The target was the type III-B CRISPR module-associated protein Cmr5.

Target sequence: MKVEELLRDRGLAGFGDSLVNFLYSLAATRRYGRPMGLKVGNKALAEAVRRSKLRELLPRRVDRKTMGDYAEALIAYAWLRGFVTTDSCVEILAGDIDNPIDAFTNLLKTVMEALKGYEGEDC

Starting nanobody (VHH), numbered sequentially along the chain: QLQLVESGGGLVQAGGSMRLSCAASRNSDIVVMGWHRQAPGKQRELVAKIDLGIPRYADSVKGRFTISRDNTKNTVYLQMNSLKVEDTAVYYCAAREKNGRSIYWGQGTQVTVSS

Modelled complex:
């Protein structure tokens, strides 16, 4: 399965939007010791896509919202397949909780590395 | 341990249709299911898989075969239309669990397409 084909799935992007905000909120809640609700914006996700080099796998002329959707879909796929866990994602995000660009750059790098071992595998 | 049981194979004339079923012994954590086939003297090859609900097909079967999954019955299906003699093979169901390293295989079901 090509990464681009996977990332065009709208169900993954929609689920990923919810998942990413949950993981970010959970990371903040654990780091600060009190309940916190956070959302990551498309600006931060798009910059994380560029810094993680995920941008190099995407089609040309992809806008900021679509880059954010692709980041969310990739994280969702990795999480749903079990290549990353809630706890591993939260640990990465909590490490840079006050800098969402860095936090999500690191998460995307981890997700991309995990997917190298499974890309194109048979059932 | 996960067990997979295929059914629905048999003899069919070229141009005909057949539906294969594969039931899993438990439902939890199965994230990928698929079908492979092995013709005499050939290597086992992927036919179709459904990965988190997203279907993928080998080029040789695109437009003729449809994979689907009923999560309520722990069952994956392969609808095979416009069958050709070269589709003759043993068809194997396969599955992967979430966070699993191993592929689970069924025992296989014979599909024979006669001219």
């Amino acid at each position: 399965m090509k990464v681009e084909e996977l990332l065009r799935d709208r169900g993954l992007a929609g689920f990923g939007d919810s998942l990413v905000n949950f993981l970010y909120s959970l990371a903040a809640t654990r780091r600060y010791g009190r309940p916190m609700g956070l959302k990551v914006g498309n600006k931060a996700l798009a910059e994380a896509v560029r810094r993680s080099k995920l941008r190099e796998l995407l089609p040309r002329r992809v806008d900021r919202k679509t880059m954010g959707d692709y980041a969310e879909a990739l994280i969702a796929y990795a999480w749903l397949r079990g290549f990353v866990t809630t706890d591993s994602c939260v640990e990465i995000l909590a490490g840079d909780i006050d800098n969402p660009i860095d936090a999500f750059t690191n998460l995307l790098k981890t997700v991309m590395e995990a997917l190298k071992g499974y890309e194109g595998e048979d059932c | 341990q996960l067990q997979l049981v295929e059914s629905g194979g048999g003899l069919v004339q070229a141009g005909g249709s057949m539906r294969l079923s594969c039931a899993a012994s438990r439902n939890s954590d199965i994230v990928v299911m698929g079908w492979h086939r092995q013709a005499p003297g050939k290597q086992r090859e992927l036919v179709a898989k459904i990965d988190l609900g997203i279907p993928r097909y080998a080029d040789s079967v695109k437009g003729r075969f449809t994979i689907s999954r009923d999560n309520t019955k722990n069952t994956v299906y392969l609808q095979m239309n416009s069958l050709k003699v070269e589709d003759t093979a043993v068809y194997y169901c396969a599955a992967r669990e979430k966070n699993g390293r191993s592929i689970y295989w069924g025992q296989g079901t014979q599909v024979t397409v006669s001219s």

All structures, and all judgments of whether a substitution strengthened, weakened or maintained binding, were computed rather than measured.

## Mutant 1: V32G

V32G ranked far worse than the starting design, which remained the baseline. Binder Val32, in CDR1, had rested against target Arg81 and Cys123, whereas the glycine mutant could not be placed reliably on the target. Glycine removes the nonpolar side chain and loosens the backbone, and either effect may have contributed.

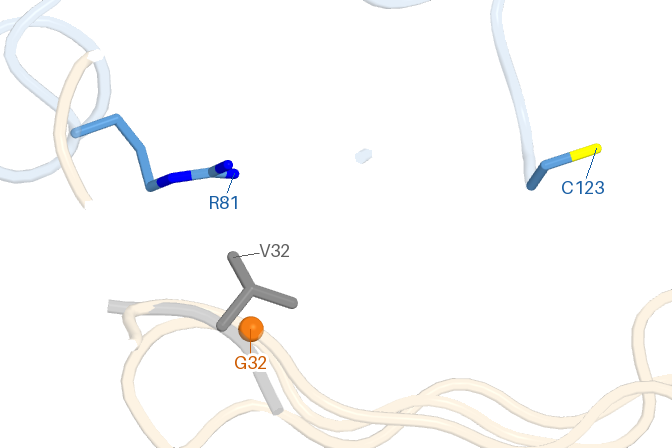
V32G beside target Arg81 and Cys123, with the old side chain in gray, the new residue in orange and target residues in blue. Here and below, any dashes link polar atoms that lie close in one sampled model; the text goes by what most predictions agree on, which may be fewer bonds.

## Mutant 2: L52H+R96K

Predicted binding was much weaker with L52H+R96K, and neither substitution was kept. In the baseline, CDR2 Leu52 lay against target Tyr77, Leu80 and Arg81. Arg96 in CDR3, although near the like charge of target Arg81, formed a salt bridge with Glu121, hydrogen-bonded to the Asp122 backbone and touched Cys123.

The mutant had no well-defined binding mode. Histidine brings polarity to a largely nonpolar patch, and lysine keeps arginine's charge but lacks its broad hydrogen-bonding group. Either substitution could have been responsible.

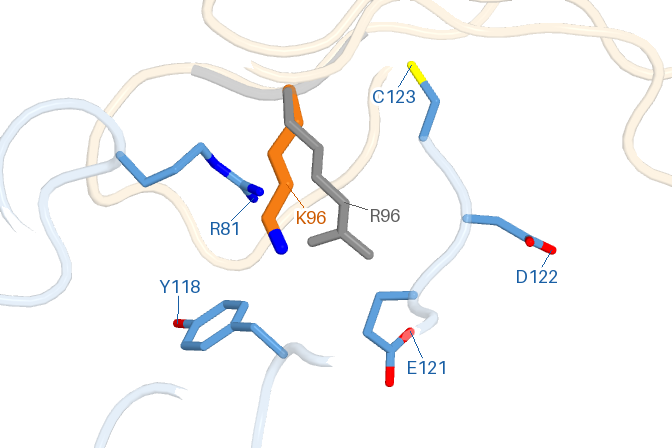
R96K, overlaid on the baseline pose, with target Arg81, Tyr118, Glu121, Asp122 and Cys123.

## Mutant 3: V32Y+R56E

V32Y+R56E was predicted to diminish binding sharply and was set aside. Binder Val32 had contacted target Arg81 and Cys123, while Arg56 in CDR2 had touched target Met1 and formed a salt bridge with Glu5. No dependable model of the mutant complex emerged. Tyrosine may have been too bulky for position 32, and glutamate may have been repelled by target Glu5, but the two effects could not be separated.

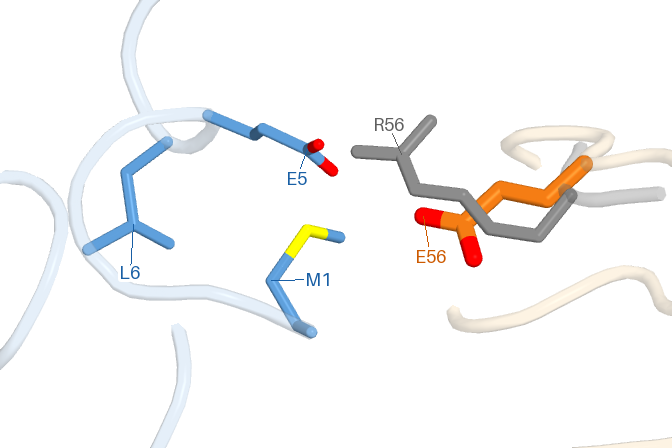
R56E with target Met1, Glu5 and Leu6.

## Mutant 4: D51T

The D51T mutant was expected to be a much weaker binder, so the baseline stood. Asp51 in CDR2 had sat against target Met1 and Tyr77, with a hydrogen bond to Tyr77 and a salt bridge to Arg81. With threonine, the binder's placement became uncertain. This neutral, branched side chain probably could not reproduce the polar interactions of the carboxylate.

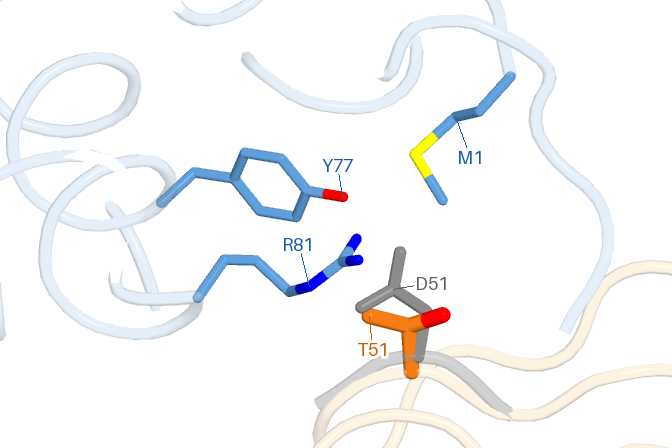
D51T, overlaid on the baseline pose, with target Met1, Tyr77 and Arg81.

## Mutant 5: K98Y

K98Y left predicted binding essentially unchanged and was not adopted. Lys98 in CDR3 had touched only target Gly82. Tyrosine extended that contact to Leu80 and Arg81, and binder Arg96 gained a hydrogen bond to the backbone of target Cys123. The broader contact brought no evident benefit.

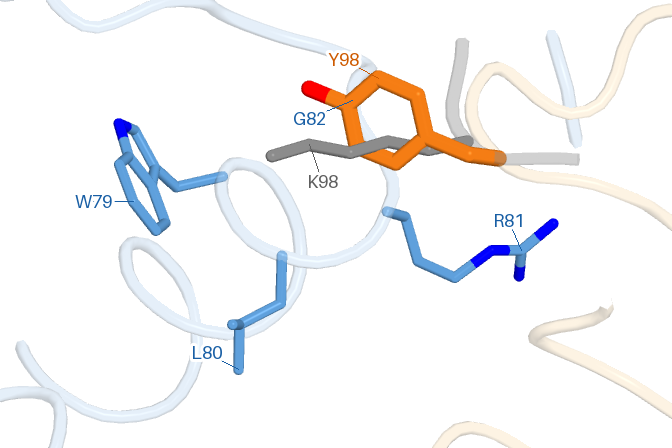
K98Y with target Trp79, Leu80, Arg81 and Gly82.

## Mutant 6: L52V

L52V ranked far better and became the baseline. Valine met the same target residues as leucine, namely Tyr77, Leu80 and Arg81, while nearby binder Ile54 gained a contact with target Leu12. Valine is shorter but still nonpolar, so it may have let CDR2 settle more snugly against these helical residues.

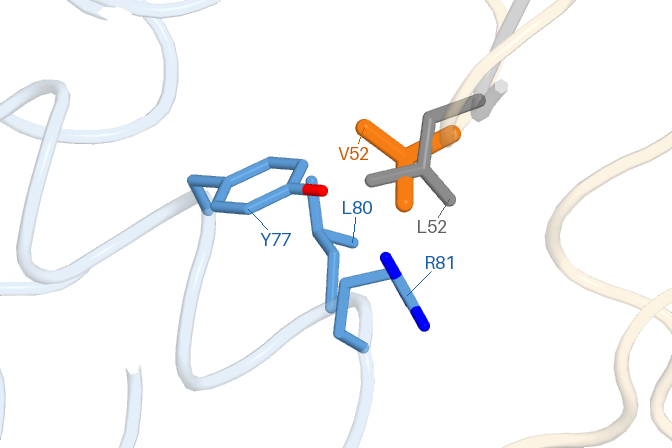
L52V with target Tyr77, Leu80 and Arg81.

## Mutant 7: R56S

R56S ranked about level with the L52V baseline and was not retained. In that baseline, binder Arg56 lay along target Glu5 and Leu6, without the salt bridge seen in the starting design. Serine touched target Met1 instead. The tolerance of a small, neutral residue suggested that arginine contributed little in this arrangement.

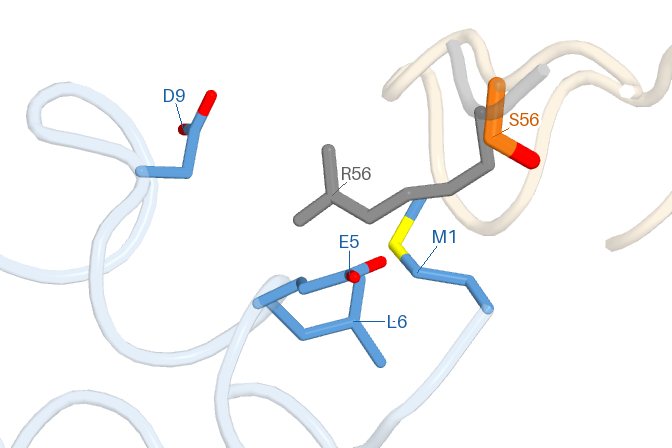
R56S with target Met1, Glu5, Leu6 and Asp9.

## Mutant 8: R56Y

With R56Y, predicted binding was about the same, and the baseline kept its arginine. Like serine, tyrosine exchanged the contacts with target Glu5 and Leu6 for contact with Met1. Side chains of very different sizes thus fared alike, implying that position 56 was not tightly confined.

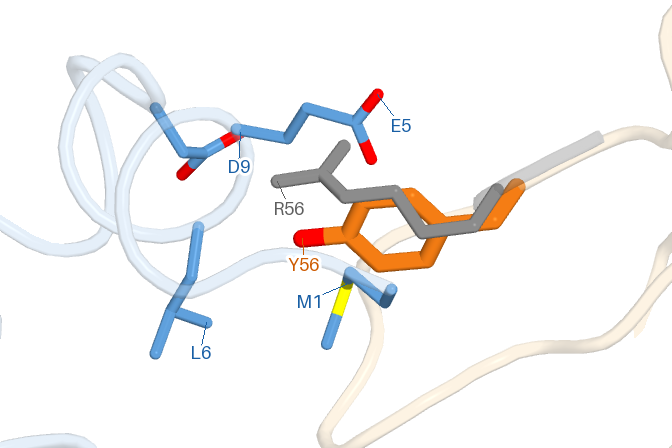
R56Y with target Met1, Glu5, Leu6 and Asp9.

## Mutant 9: K98R+N99Y

K98R+N99Y was predicted to preserve binding and was not carried forward. At binder position 98, a hydrogen bond to the target Leu80 backbone replaced the contact with Gly82. Its CDR3 neighbor Asn99 had touched target Gly82 and formed a backbone-to-backbone hydrogen bond with Arg81. Tyrosine lost that bond and lay against Gly82 and Thr85.

Elsewhere, binder Arg96 gave up its contact and salt bridge with target Glu121 and met Tyr118. Binder Ile103 reached target Asp122, whose negative charge also came close to that of binder Asp51. These gains and losses may have offset one another.

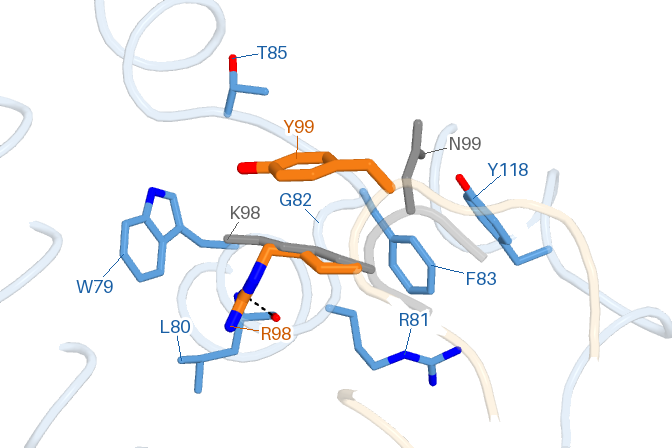
K98R+N99Y with target Leu80, Arg81, Gly82, Thr85 and nearby residues.

## Mutant 10: K98R

K98R alone made no appreciable difference to the ranking, and the baseline was unchanged. Arginine kept lysine's contact with target Gly82 and added hydrogen bonds to the backbones of Trp79 and Leu80, while binder Arg96 no longer rested against target Glu121. Surface hydrogen bonds compete with water, which may explain the lack of a net gain.

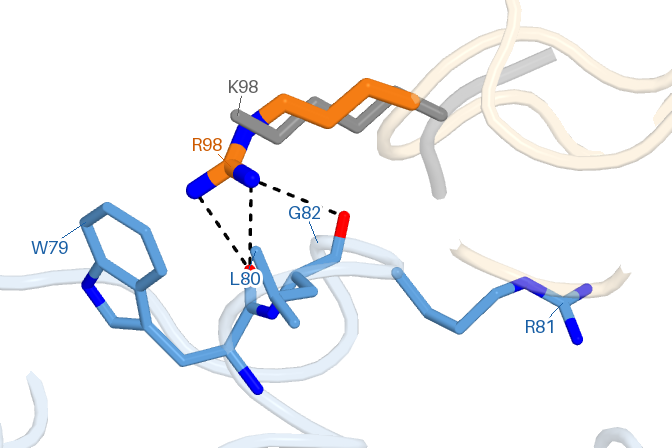
K98R with target Trp79, Leu80, Arg81 and Gly82.

## Mutant 11: N99G

N99G was predicted to boost binding and joined L52V in the baseline. Glycine lost asparagine's contact with target Gly82 but preserved the backbone hydrogen bond to Arg81. As nothing was gained, the contacts did not explain the result. Glycine may have allowed CDR3 to make that bond with less strain.

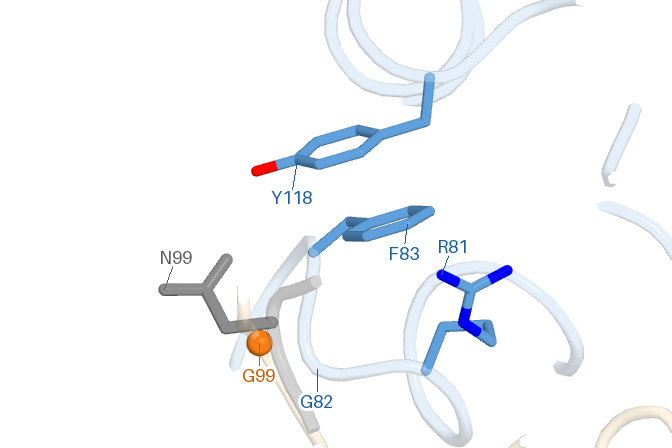
N99G with target Arg81, Gly82, Phe83 and Tyr118.

## Mutant 12: K98R+I103A

Predicted binding was stronger with K98R+I103A, and both substitutions entered the baseline. Binder Arg98 retained the contact with target Gly82 and added a hydrogen bond to the Leu80 backbone. At CDR3 position 103, neither the baseline isoleucine nor alanine touched the target consistently. New hydrogen bonds also linked framework His36 to the target Asp122 backbone, and binder Arg56 to target Tyr118.

K98R had been neutral by itself, but before N99G was present. The gain could therefore have come from I103A, from Arg98 in its new setting, or from the combination.

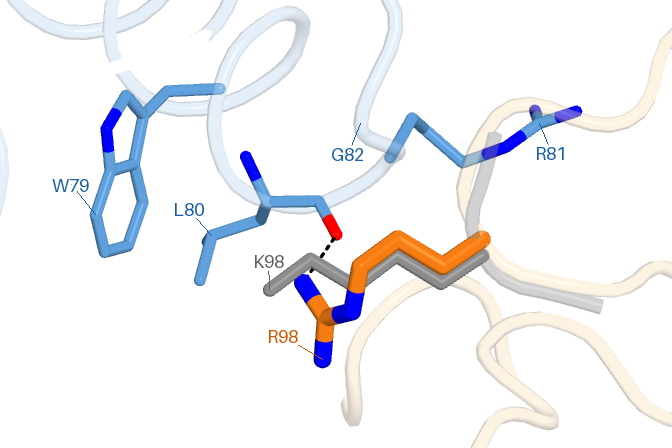
K98R with target Trp79, Leu80, Arg81 and Gly82.

## Mutant 13: V52I+R98Q

V52I+R98Q ranked far worse and was discarded. Like valine, binder Ile52 contacted target Tyr77, Leu80 and Arg81. Binder Gln98 stayed against target Gly82 but lacked the bond to the Leu80 backbone. Binder Arg56 lost its hydrogen bond to target Tyr118, while binder Asp51 regained a salt bridge with target Arg81. The earlier tolerance of position 98 made added bulk at position 52 a plausible cause, although this mutant did not isolate it.

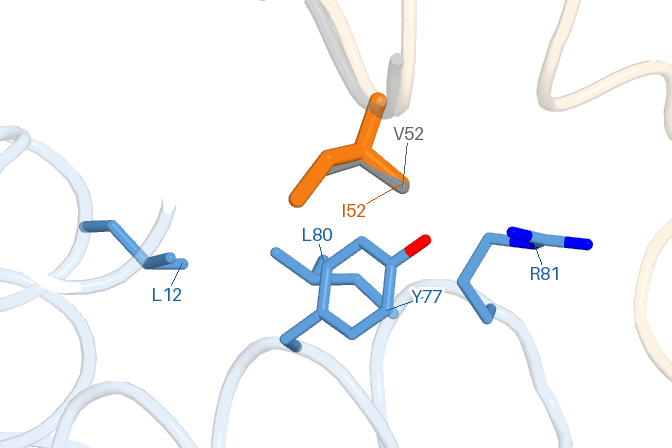
V52I with target Leu12, Tyr77, Leu80 and Arg81.

## Mutant 14: R56S

R56S, made on the current baseline, was expected to give a weaker binder and was not kept. Binder Arg56 now touched target Met1, formed a salt bridge with Glu5 and hydrogen-bonded to Tyr118. Serine retained only the Met1 contact. Binder His36 also lost its hydrogen bond to target Asp122, framework Leu46 lost contact with the same residue, and binder Arg96 lost its bond to the target Glu121 backbone. The salt bridge from binder Asp51 to target Arg81 returned.

The same substitution had been neutral in mutant 7. Arginine apparently mattered more once it engaged polar partners.

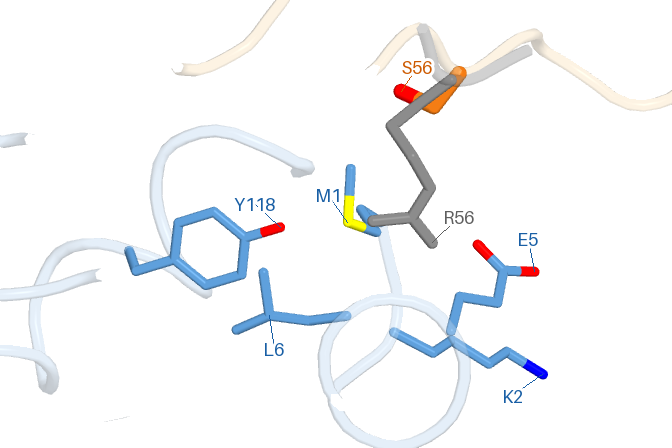
R56S with target Met1, Lys2, Glu5, Leu6 and Tyr118.

## Mutant 15: I54Q

I54Q was predicted to diminish binding greatly, so isoleucine stayed. Both side chains at this CDR2 position lay against target Asp9 and Leu12, but a polar amide was probably a poorer partner for leucine.

Contacts also shifted at the target's C-terminal end. Binder Val32 and His36 met target Cys123, and binder Lys49 bonded to its backbone in place of a salt bridge with Asp122. Binder Leu46 lost contact with target Asp122, and binder Arg56 lost its bond to target Tyr118.

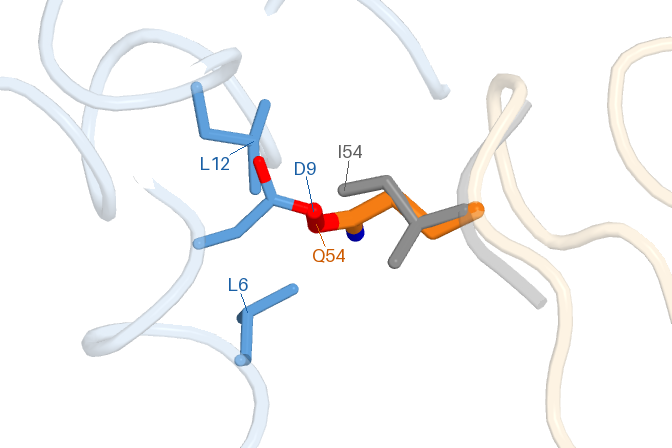
I54Q with target Leu6, Asp9 and Leu12.

## Mutant 16: V52L

V52L, which restored the starting residue, gave much weaker predicted binding and was rejected. Leucine contacted target Tyr77, Leu80 and Arg81 just as valine had. As in mutant 13, binder Arg56 lost its bond to target Tyr118 and binder Asp51 regained its salt bridge with target Arg81. Together with mutant 6, this suggested that a larger side chain at position 52 seated CDR2 less favorably.

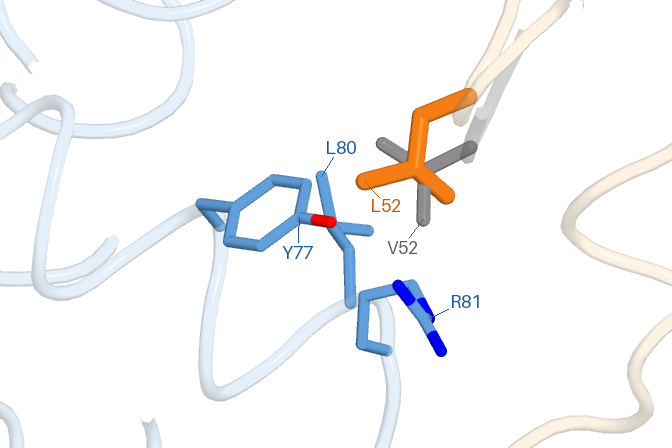
V52L with target Tyr77, Leu80 and Arg81.

## Final design and target preferences

The best design carried L52V+K98R+N99G+I103A and ranked far better than the starting nanobody.

Final sequence: QLQLVESGGGLVQAGGSMRLSCAASRNSDIVVMGWHRQAPGKQRELVAKIDVGIPRYADSVKGRFTISRDNTKNTVYLQMNSLKVEDTAVYYCAARERGGRSAYWGQGTQVTVSS

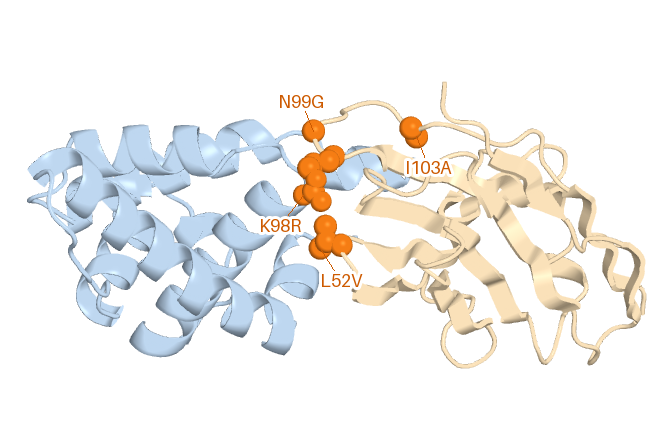
The whole final complex, with the target in pale blue, the binder in pale orange and side chains that differ from the start as orange spheres.

In the confidently modelled final interface, CDR2 held several of the most sensitive positions. The predictions favored a compact, nonpolar valine at position 52, against target Tyr77, Leu80 and Arg81, and a hydrophobic isoleucine at 54, against target Asp9 and Leu12. They also favored aspartate at 51, which ended up hydrogen-bonded to target Tyr77 and Tyr118. Its salt bridge to target Arg81 was absent from the best design and reappeared in several poorer ones, so it was no guide to ranking.

Basic binder residues met the target's acidic groups: Lys49 paired with Asp122, Arg56 with Glu5, and Arg96 with Glu121. Of these, only Arg56 was tested alone, and its value depended on the background. The predictions further favored binder Val32 against target Arg81, and glycine at 99, bonded to that residue's backbone. Position 98 accepted lysine, tyrosine or arginine, and binder Arg98 and Ala103 were favored as a pair.

The predictions argued against leucine at 52, glutamine at 54, threonine at 51 and removal of the side chain at 32, and against shortening binder Arg56 to serine once it engaged target Glu5 and Tyr118. Overall, they favored side chains of suitable size and polarity over those that merely added contacts.